# Side-chain replacements in a minibinder against a Sec-C motif containing protein

The target was a Sec-C motif containing protein from Deinococcus, possibly a single domain of it. The binding site combined loops rich in proline and aspartate with strands bearing hydrophobic and acidic side chains.

Target sequence: MMRARYSAFALGDEAFVRRTWHPDHCPPDLNLDDGTRYLGLKVHAAQDDEVEFTVRLRAPGQGPGSFRERSRFTRLGGAWVYVDGDLT

Starting 73-residue minibinder: MSVEELRREAERIVERIEREIKREGLENINFLRNGLYRARRKYVKLLKTDDLEEARKILSRIRAVERVLFPNN

The predicted pose of the binder on its target:
Amino acid sequence: MMRARYSAFALGDEAFVRRTWHPDHCPPDLNLDDGTRYLGLKVHAAQDDEVEFTVRLRAPGQGPGSFRERSRFTRLGGAWVYVDGDLT
Amino acid sequence: MSVEELRREAERIVERIEREIKREGLENINFLRNGLYRARRKYVKLLKTDDLEEARKILSRIRAVERVLFPNN
């Protein structure tokens, strides 16, 4: 699920991102056509219902950036959905 | 710091994030909007806890959001 969501962010596929987000945690707005370029994904750990990864990106008006997150997923209606995570 | 002091610090951080996004004219950038959203949700959680150690962990997460969004500040 993590790699598919990363690709959806990179391609601006808002429907996929929203569909794979736990409805109680999904932001009210997504603006994936905002000019952000996604530069890479590195998965550090994936165990049980958690994934730790780093995303590199470049948002308009800013230099290259990155964030590292430990994300939680859960099953909802037989499918994995993203819940939330902690930035580290 | 007391739980109340941690709550006030968290509020200041969230307000600072919002102010910086507006000052830079970056309100349409999803990465920053999502960052602010996450910080606000953690602040709400901090308002609901009276446990000092949990409050410290939540504040630490809010500080991490600010560092990720504005690494050069």

All structures and effects on binding were computed, not measured in a laboratory. Each candidate was built on and compared with the baseline, the best design up to that point. Residues belong to the binder unless assigned to the target.

## Candidate 1

On this prediction, N30→I + R41→K + R61→K would make binding much weaker. In helix 2, N30 had hydrogen-bonded to the backbone of target N31, which an isoleucine side chain cannot do, and R41 to target D24 and H25. No reliable pose emerged to separate the effects.

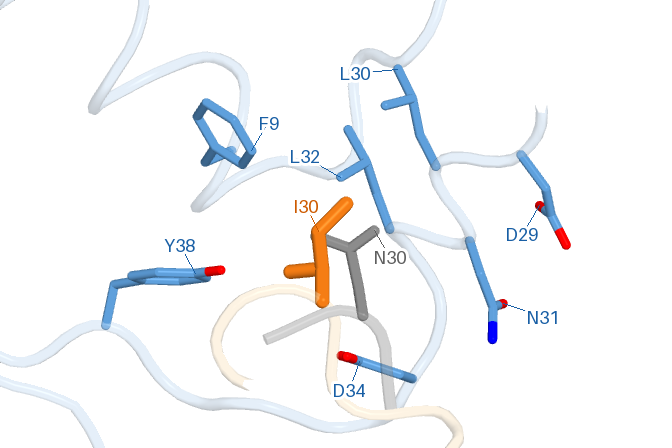
N30→I near target N31, L32 and D34, with the old side chain gray, the new one orange and target residues blue. Dashes in these pictures mark polar contacts in a single prediction; the description keeps to bonds found in a majority of the models.

## Candidate 2

The F31→I + Y37→L variant lost much predicted strength against the baseline, and its placement was uncertain. Both replacements removed rings from helix 2. F31 had rested against target L57 and F67, while Y37 had lain on target P27 and P28 and hydrogen-bonded to the H25 and C26 backbone.

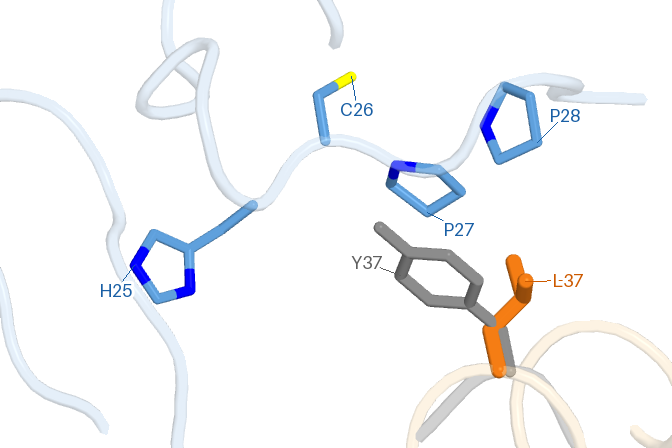
Y37→L, overlaid on the baseline pose, near target H25, C26, P27 and P28.

## Candidate 3

The Y37→V + R38→M + V68→I variant was a far weaker predicted binder, without a dependable pose. R38 had formed a salt bridge with target E69 and hydrogen bonds with target Y82 and G85. Neither methionine nor valine could plausibly supply the polar bonds of the residues they replaced.

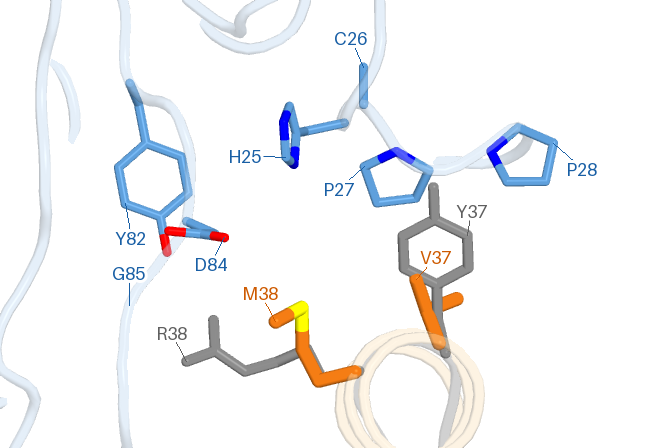
R38→M and Y37→V, overlaid on the baseline pose, near target P27, Y82 and G85.

## Candidate 4

As modelled, L32→Y + N34→G + R61→K would weaken binding greatly. L32 had only grazed target Q62, and N34 target W21 and P27. No convincing complex formed, perhaps because glycine offers no side chain and tends to destabilize helices.

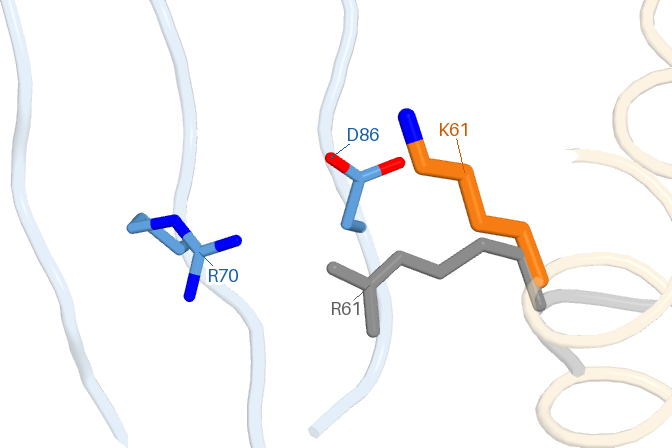
R61→K near target R70 and D86.

## Candidate 5

The L26→K + L69→W interaction fell far below the baseline in predicted strength. Loop residue L26 had packed against target Q62, which L69 in helix 3 only brushed. These modest contacts did not explain the loss of a defined pose.

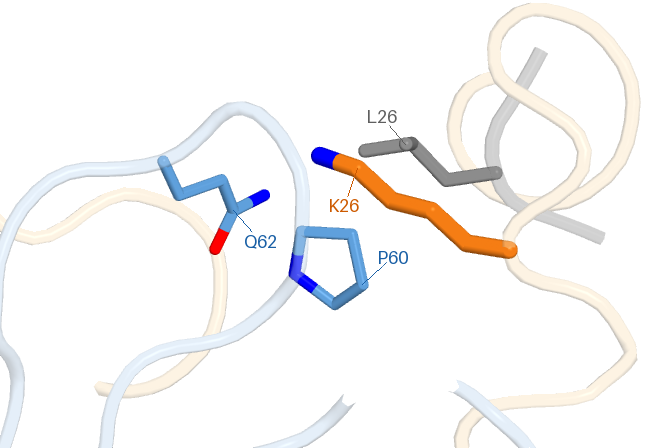
L26→K near target P60 and Q62.

## Candidate 6

The Y37→S + R38→W variant was computed to be a much weaker binder and could not be placed reliably. Serine was probably too short to span the target's H25–P28 loop, and tryptophan had no charge to pair with target E69.

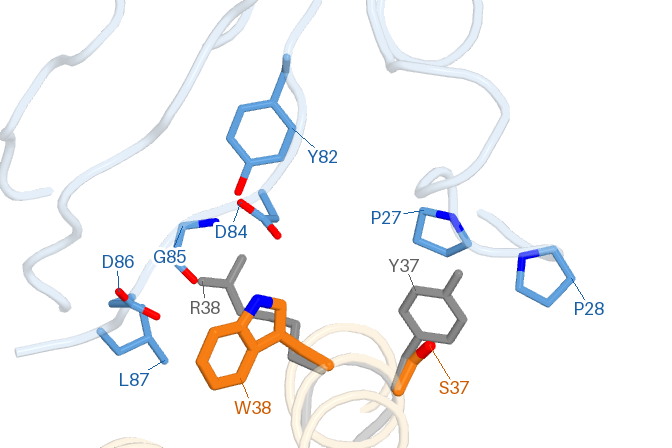
R38→W and Y37→S, overlaid on the baseline pose, near target P27, P28, Y82 and G85.

## Candidate 7

On this prediction, L32→Y + N34→F + R61→K would make binding much stronger. Y32 hydrogen-bonded to target Q62, and F34 packed against target P27, L30 and L32, where asparagine had made little contact. K61 kept the salt bridge to target D86 without arginine's close approach to the like-charged target R70.

Candidate 4 differed only at position 34, so phenylalanine was clearly favored over glycine, presumably for covering this hydrophobic patch. All three replacements entered the baseline.

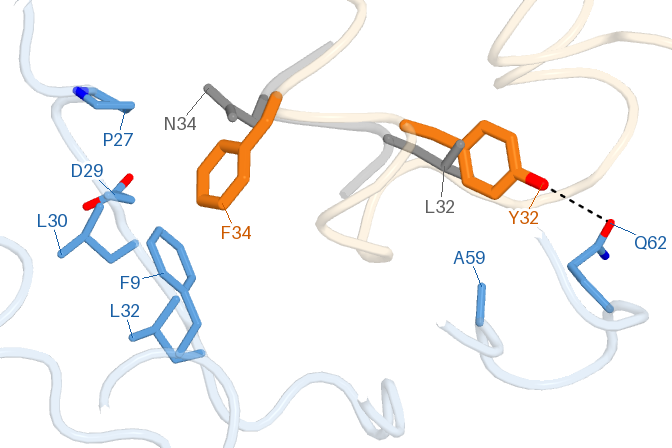
N34→F and L32→Y near target P27, L30, L32 and Q62.

## Candidate 8

The L26→F + I29→N + V65→F variant lost predicted strength against the new baseline. The phenylalanines gained packing on target Q62 and L87, but N29 gave up isoleucine's fit against target P60. R38 also lost hold of target G85 and L87, so the losses may have outweighed the gains.

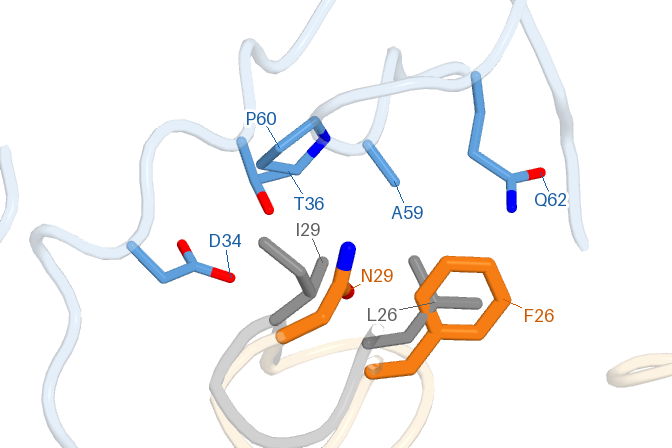
I29→N and L26→F near target A59, P60 and Q62.

## Candidate 9

The K42→R + K61→R + V68→L variant was a far weaker predicted binder, with no settled pose. Both lysines had paired with target D86, and V68 in helix 3 had packed against target F67 and L87. Charge and hydrophobicity were conserved, suggesting that side-chain shape mattered.

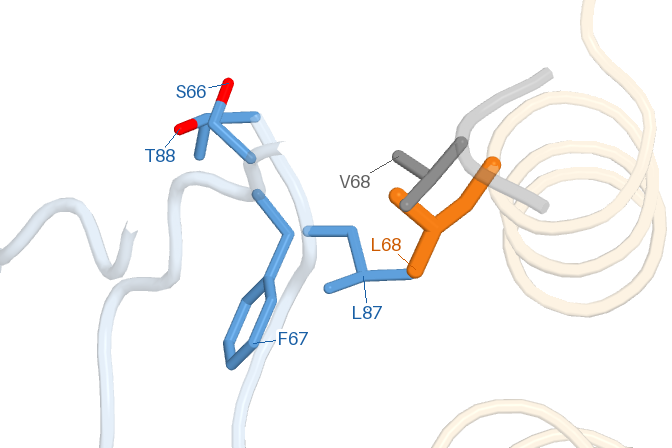
V68→L near target F67 and L87.

## Candidate 10

By computation, R41→K + K42→Q would weaken binding sharply. K41 kept the hydrogen bond to target H25 but lost the one to the D24 backbone. Neutral Q42 made no lasting contact, forfeiting the bonds to target G85 and D86. Y32 also released target Q62.

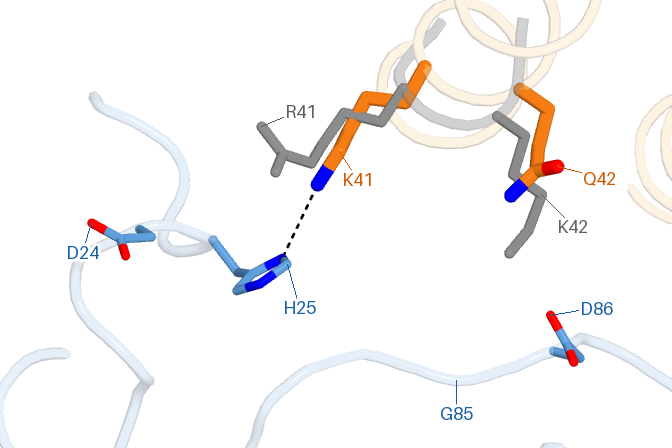
R41→K and K42→Q near target D24, H25, G85 and D86.

## Candidate 11

The F31→M + Y32→F + Y37→F interaction lost much of the baseline's predicted strength, and its geometry was unresolved. The replacements removed one ring and both hydroxyls available for bonding to target Q62 and the H25–C26 backbone. Any of these losses could have contributed.

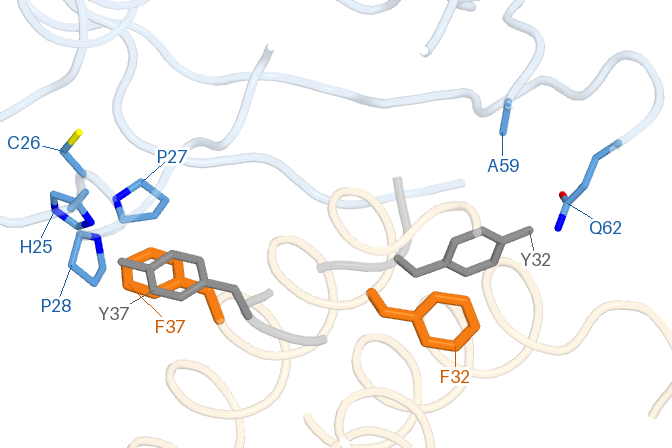
Y37→F and Y32→F near target H25, C26 and Q62.

## Candidate 12

The R33→L + R41→K variant was modelled as a much weaker binder, lacking a credible pose. R33 in helix 2 had hydrogen-bonded to the backbone of target D29 and L30, which leucine's side chain cannot do. Lysine may again have substituted poorly for R41.

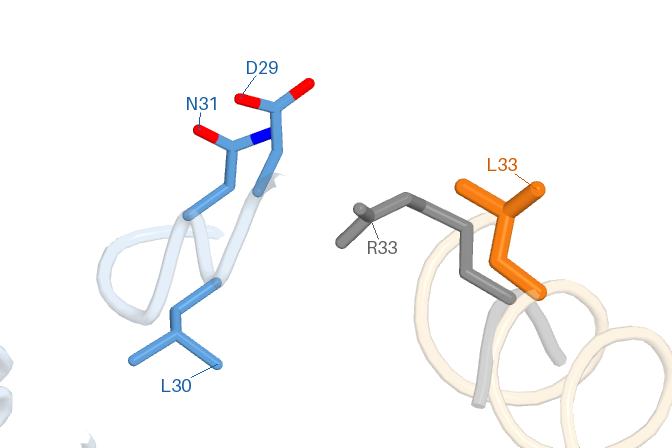
R33→L, overlaid on the baseline pose, near target D29, L30 and N31.

## Candidate 13

On this prediction, L26→Q + F31→V + R38→F would make binding far weaker. No trustworthy pose was obtained. L26 had been marginal, so likelier causes were valine's shorter reach toward target L57 and F67 and the missing charge opposite target E69.

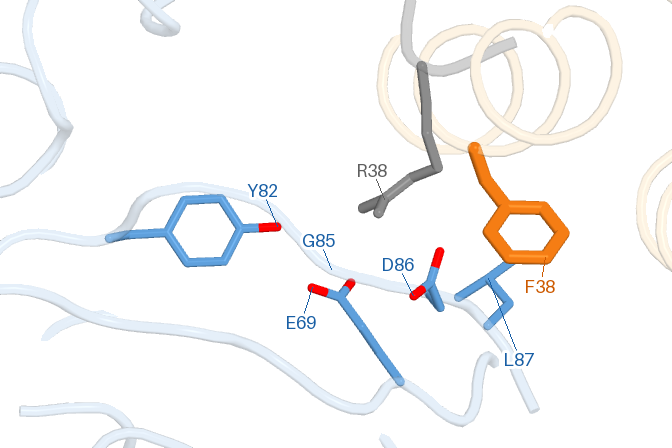
R38→F near target E69, G85 and L87.

## Candidate 14

The I29→K + K61→N variant lost considerable predicted strength against the baseline. K29 still packed against target P60, while N61 traded the salt bridge with target D86 for a hydrogen bond. The lost charge pairing may have mattered, but with A64 and V65 gaining packing on target L87, the contacts hardly explained so large a drop.

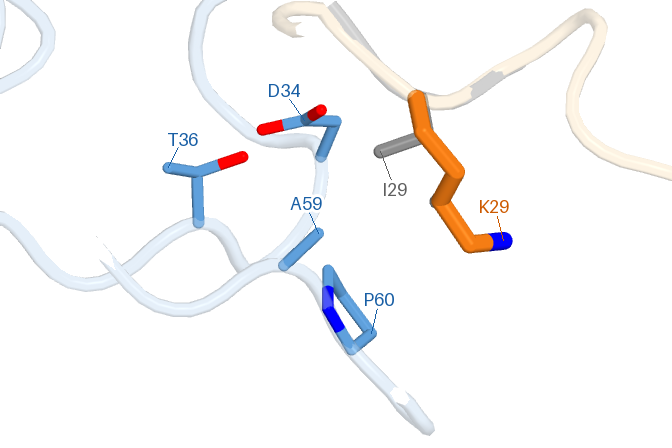
I29→K near target D34, A59 and P60.

## Candidate 15

The R38→V + V65→M variant was expected to be a far weaker binder, and its orientation was undetermined. V65 had only skimmed target L87, whereas R38 had engaged target E69, G85 and L87, making its removal the more plausible cause.

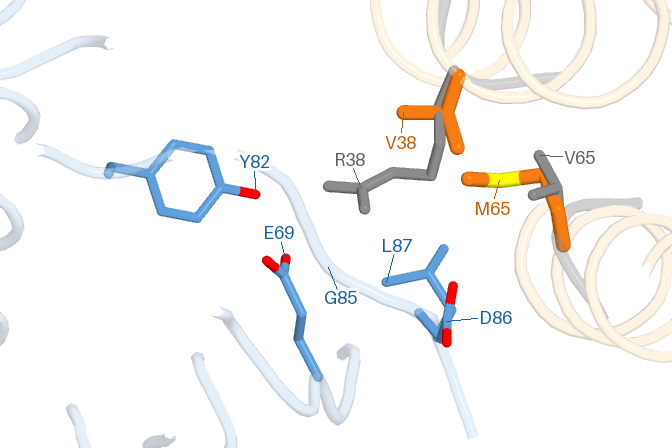
R38→V and V65→M, overlaid on the baseline pose, near target E69, G85 and L87.

## Candidate 16

As modelled, Y37→N + R38→Y + K61→E would make binding weaker. N37 lost steady contact with the target, and E61 put a negative charge beside target D86. Y38 surrendered the salt bridge to target E69 but packed on target D86 and L87 and hydrogen-bonded to the latter's backbone, perhaps cushioning the loss.

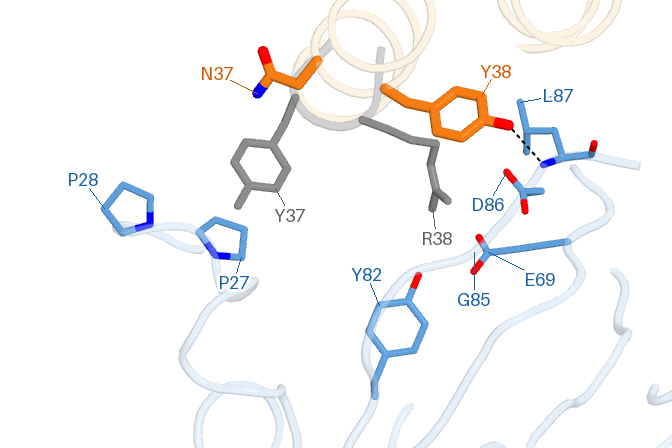
R38→Y and Y37→N near target P27, E69, D86 and L87.

## Candidate 17

The I29→A + N30→K + R38→H interaction dropped far below the baseline in predicted strength, with no reliable pose. N30 had hydrogen-bonded to the backbone of target L30 and N31. Lysine there brought charge near hydrophobic residues, while alanine and histidine probably fell short of target P60 and E69, respectively.

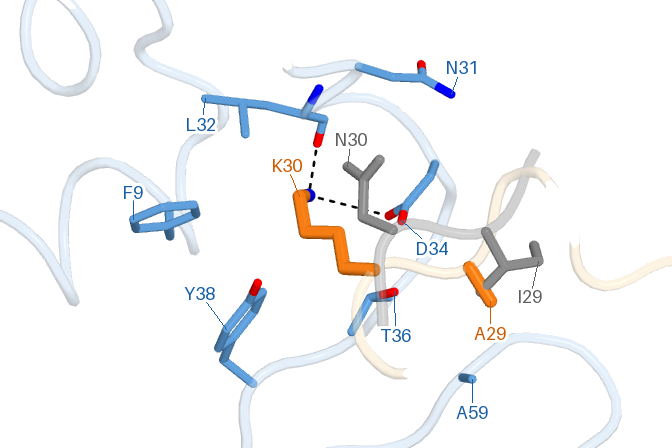
N30→K and I29→A near target F9, N31, L32 and D34.

## Candidate 18

The N30→F + Y43→R variant was a much stronger predicted binder than the baseline. F30 exchanged asparagine's side-chain hydrogen bonds for packing against target F9, W21, L30 and L32, keeping its backbone bond to target D34. Y32 lost its bond to target Q62, and F34 ceded target L30 and L32.

Position 43 made no steady target contact before or after, so filling the hydrophobic pocket was the likelier source of the gain, though it was not tested alone. Both replacements entered the baseline.

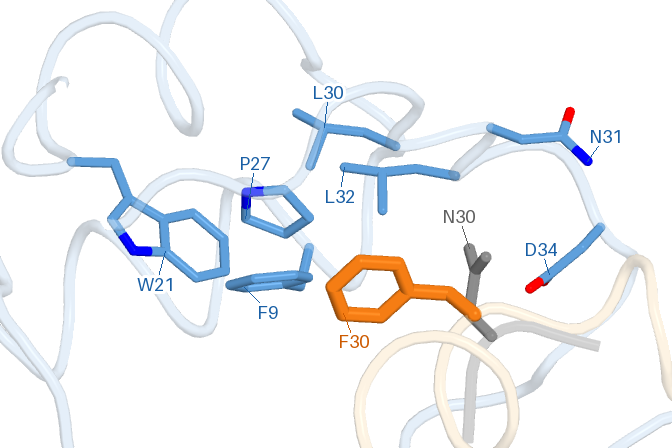
N30→F near target F9, W21, L30 and L32.

## Candidate 19

On this prediction, F30→W + F31→M + R38→V would make binding much weaker. W30 retained the pocket contacts and added target P27, which F34 lost. M31 kept target L57 but not F67, and V38 lost target E69 and L87. The decline therefore could not be assigned to tryptophan.

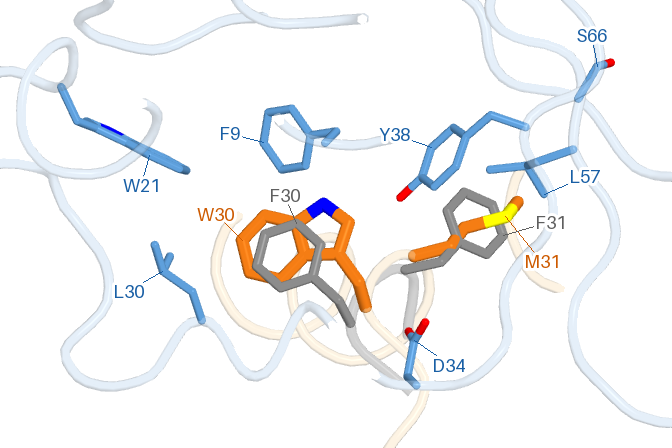
F30→W and F31→M near target F9, W21, L30 and L57.

## What the predictions favored

The best design was candidate 18, carrying N30→F + L32→Y + N34→F + Y43→R + R61→K. Its interface was modelled with confidence, and its predicted binding was far stronger than the starting design's.

Final sequence: MSVEELRREAERIVERIEREIKREGLENIFFYRFGLYRARRKRVKLLKTDDLEEARKILSKIRAVERVLFPNN

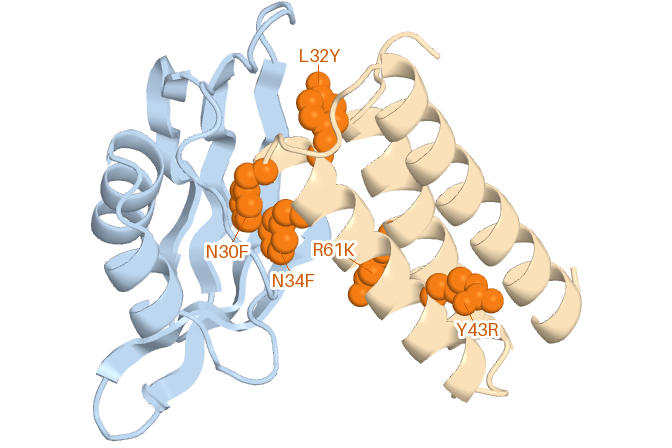
The final complex, with the target pale blue, the binder pale orange and side chains differing from the start as orange spheres.

The predictions favored an aromatic face on helix 2: F30 in the pocket of target F9, W21, L30 and L32, F34 against target W21 and P27, and F31 against target L57 and F67. Y37 supplied both packing and hydrogen bonding along the target's H25–P28 loop. I29, V65 and V68 extended the nonpolar contact.

Around this core, they favored long, positive side chains: R33 and R41 for the target's loop backbone, R38 for target E69, and K42 and K61 for target D86.

They disfavored glycine at 34 and candidates that removed the ring at 31, the tyrosine at 37 or the positive charges facing the target's acidic residues. Because replacements always came in groups, most of these preferences remained inferences about individual positions.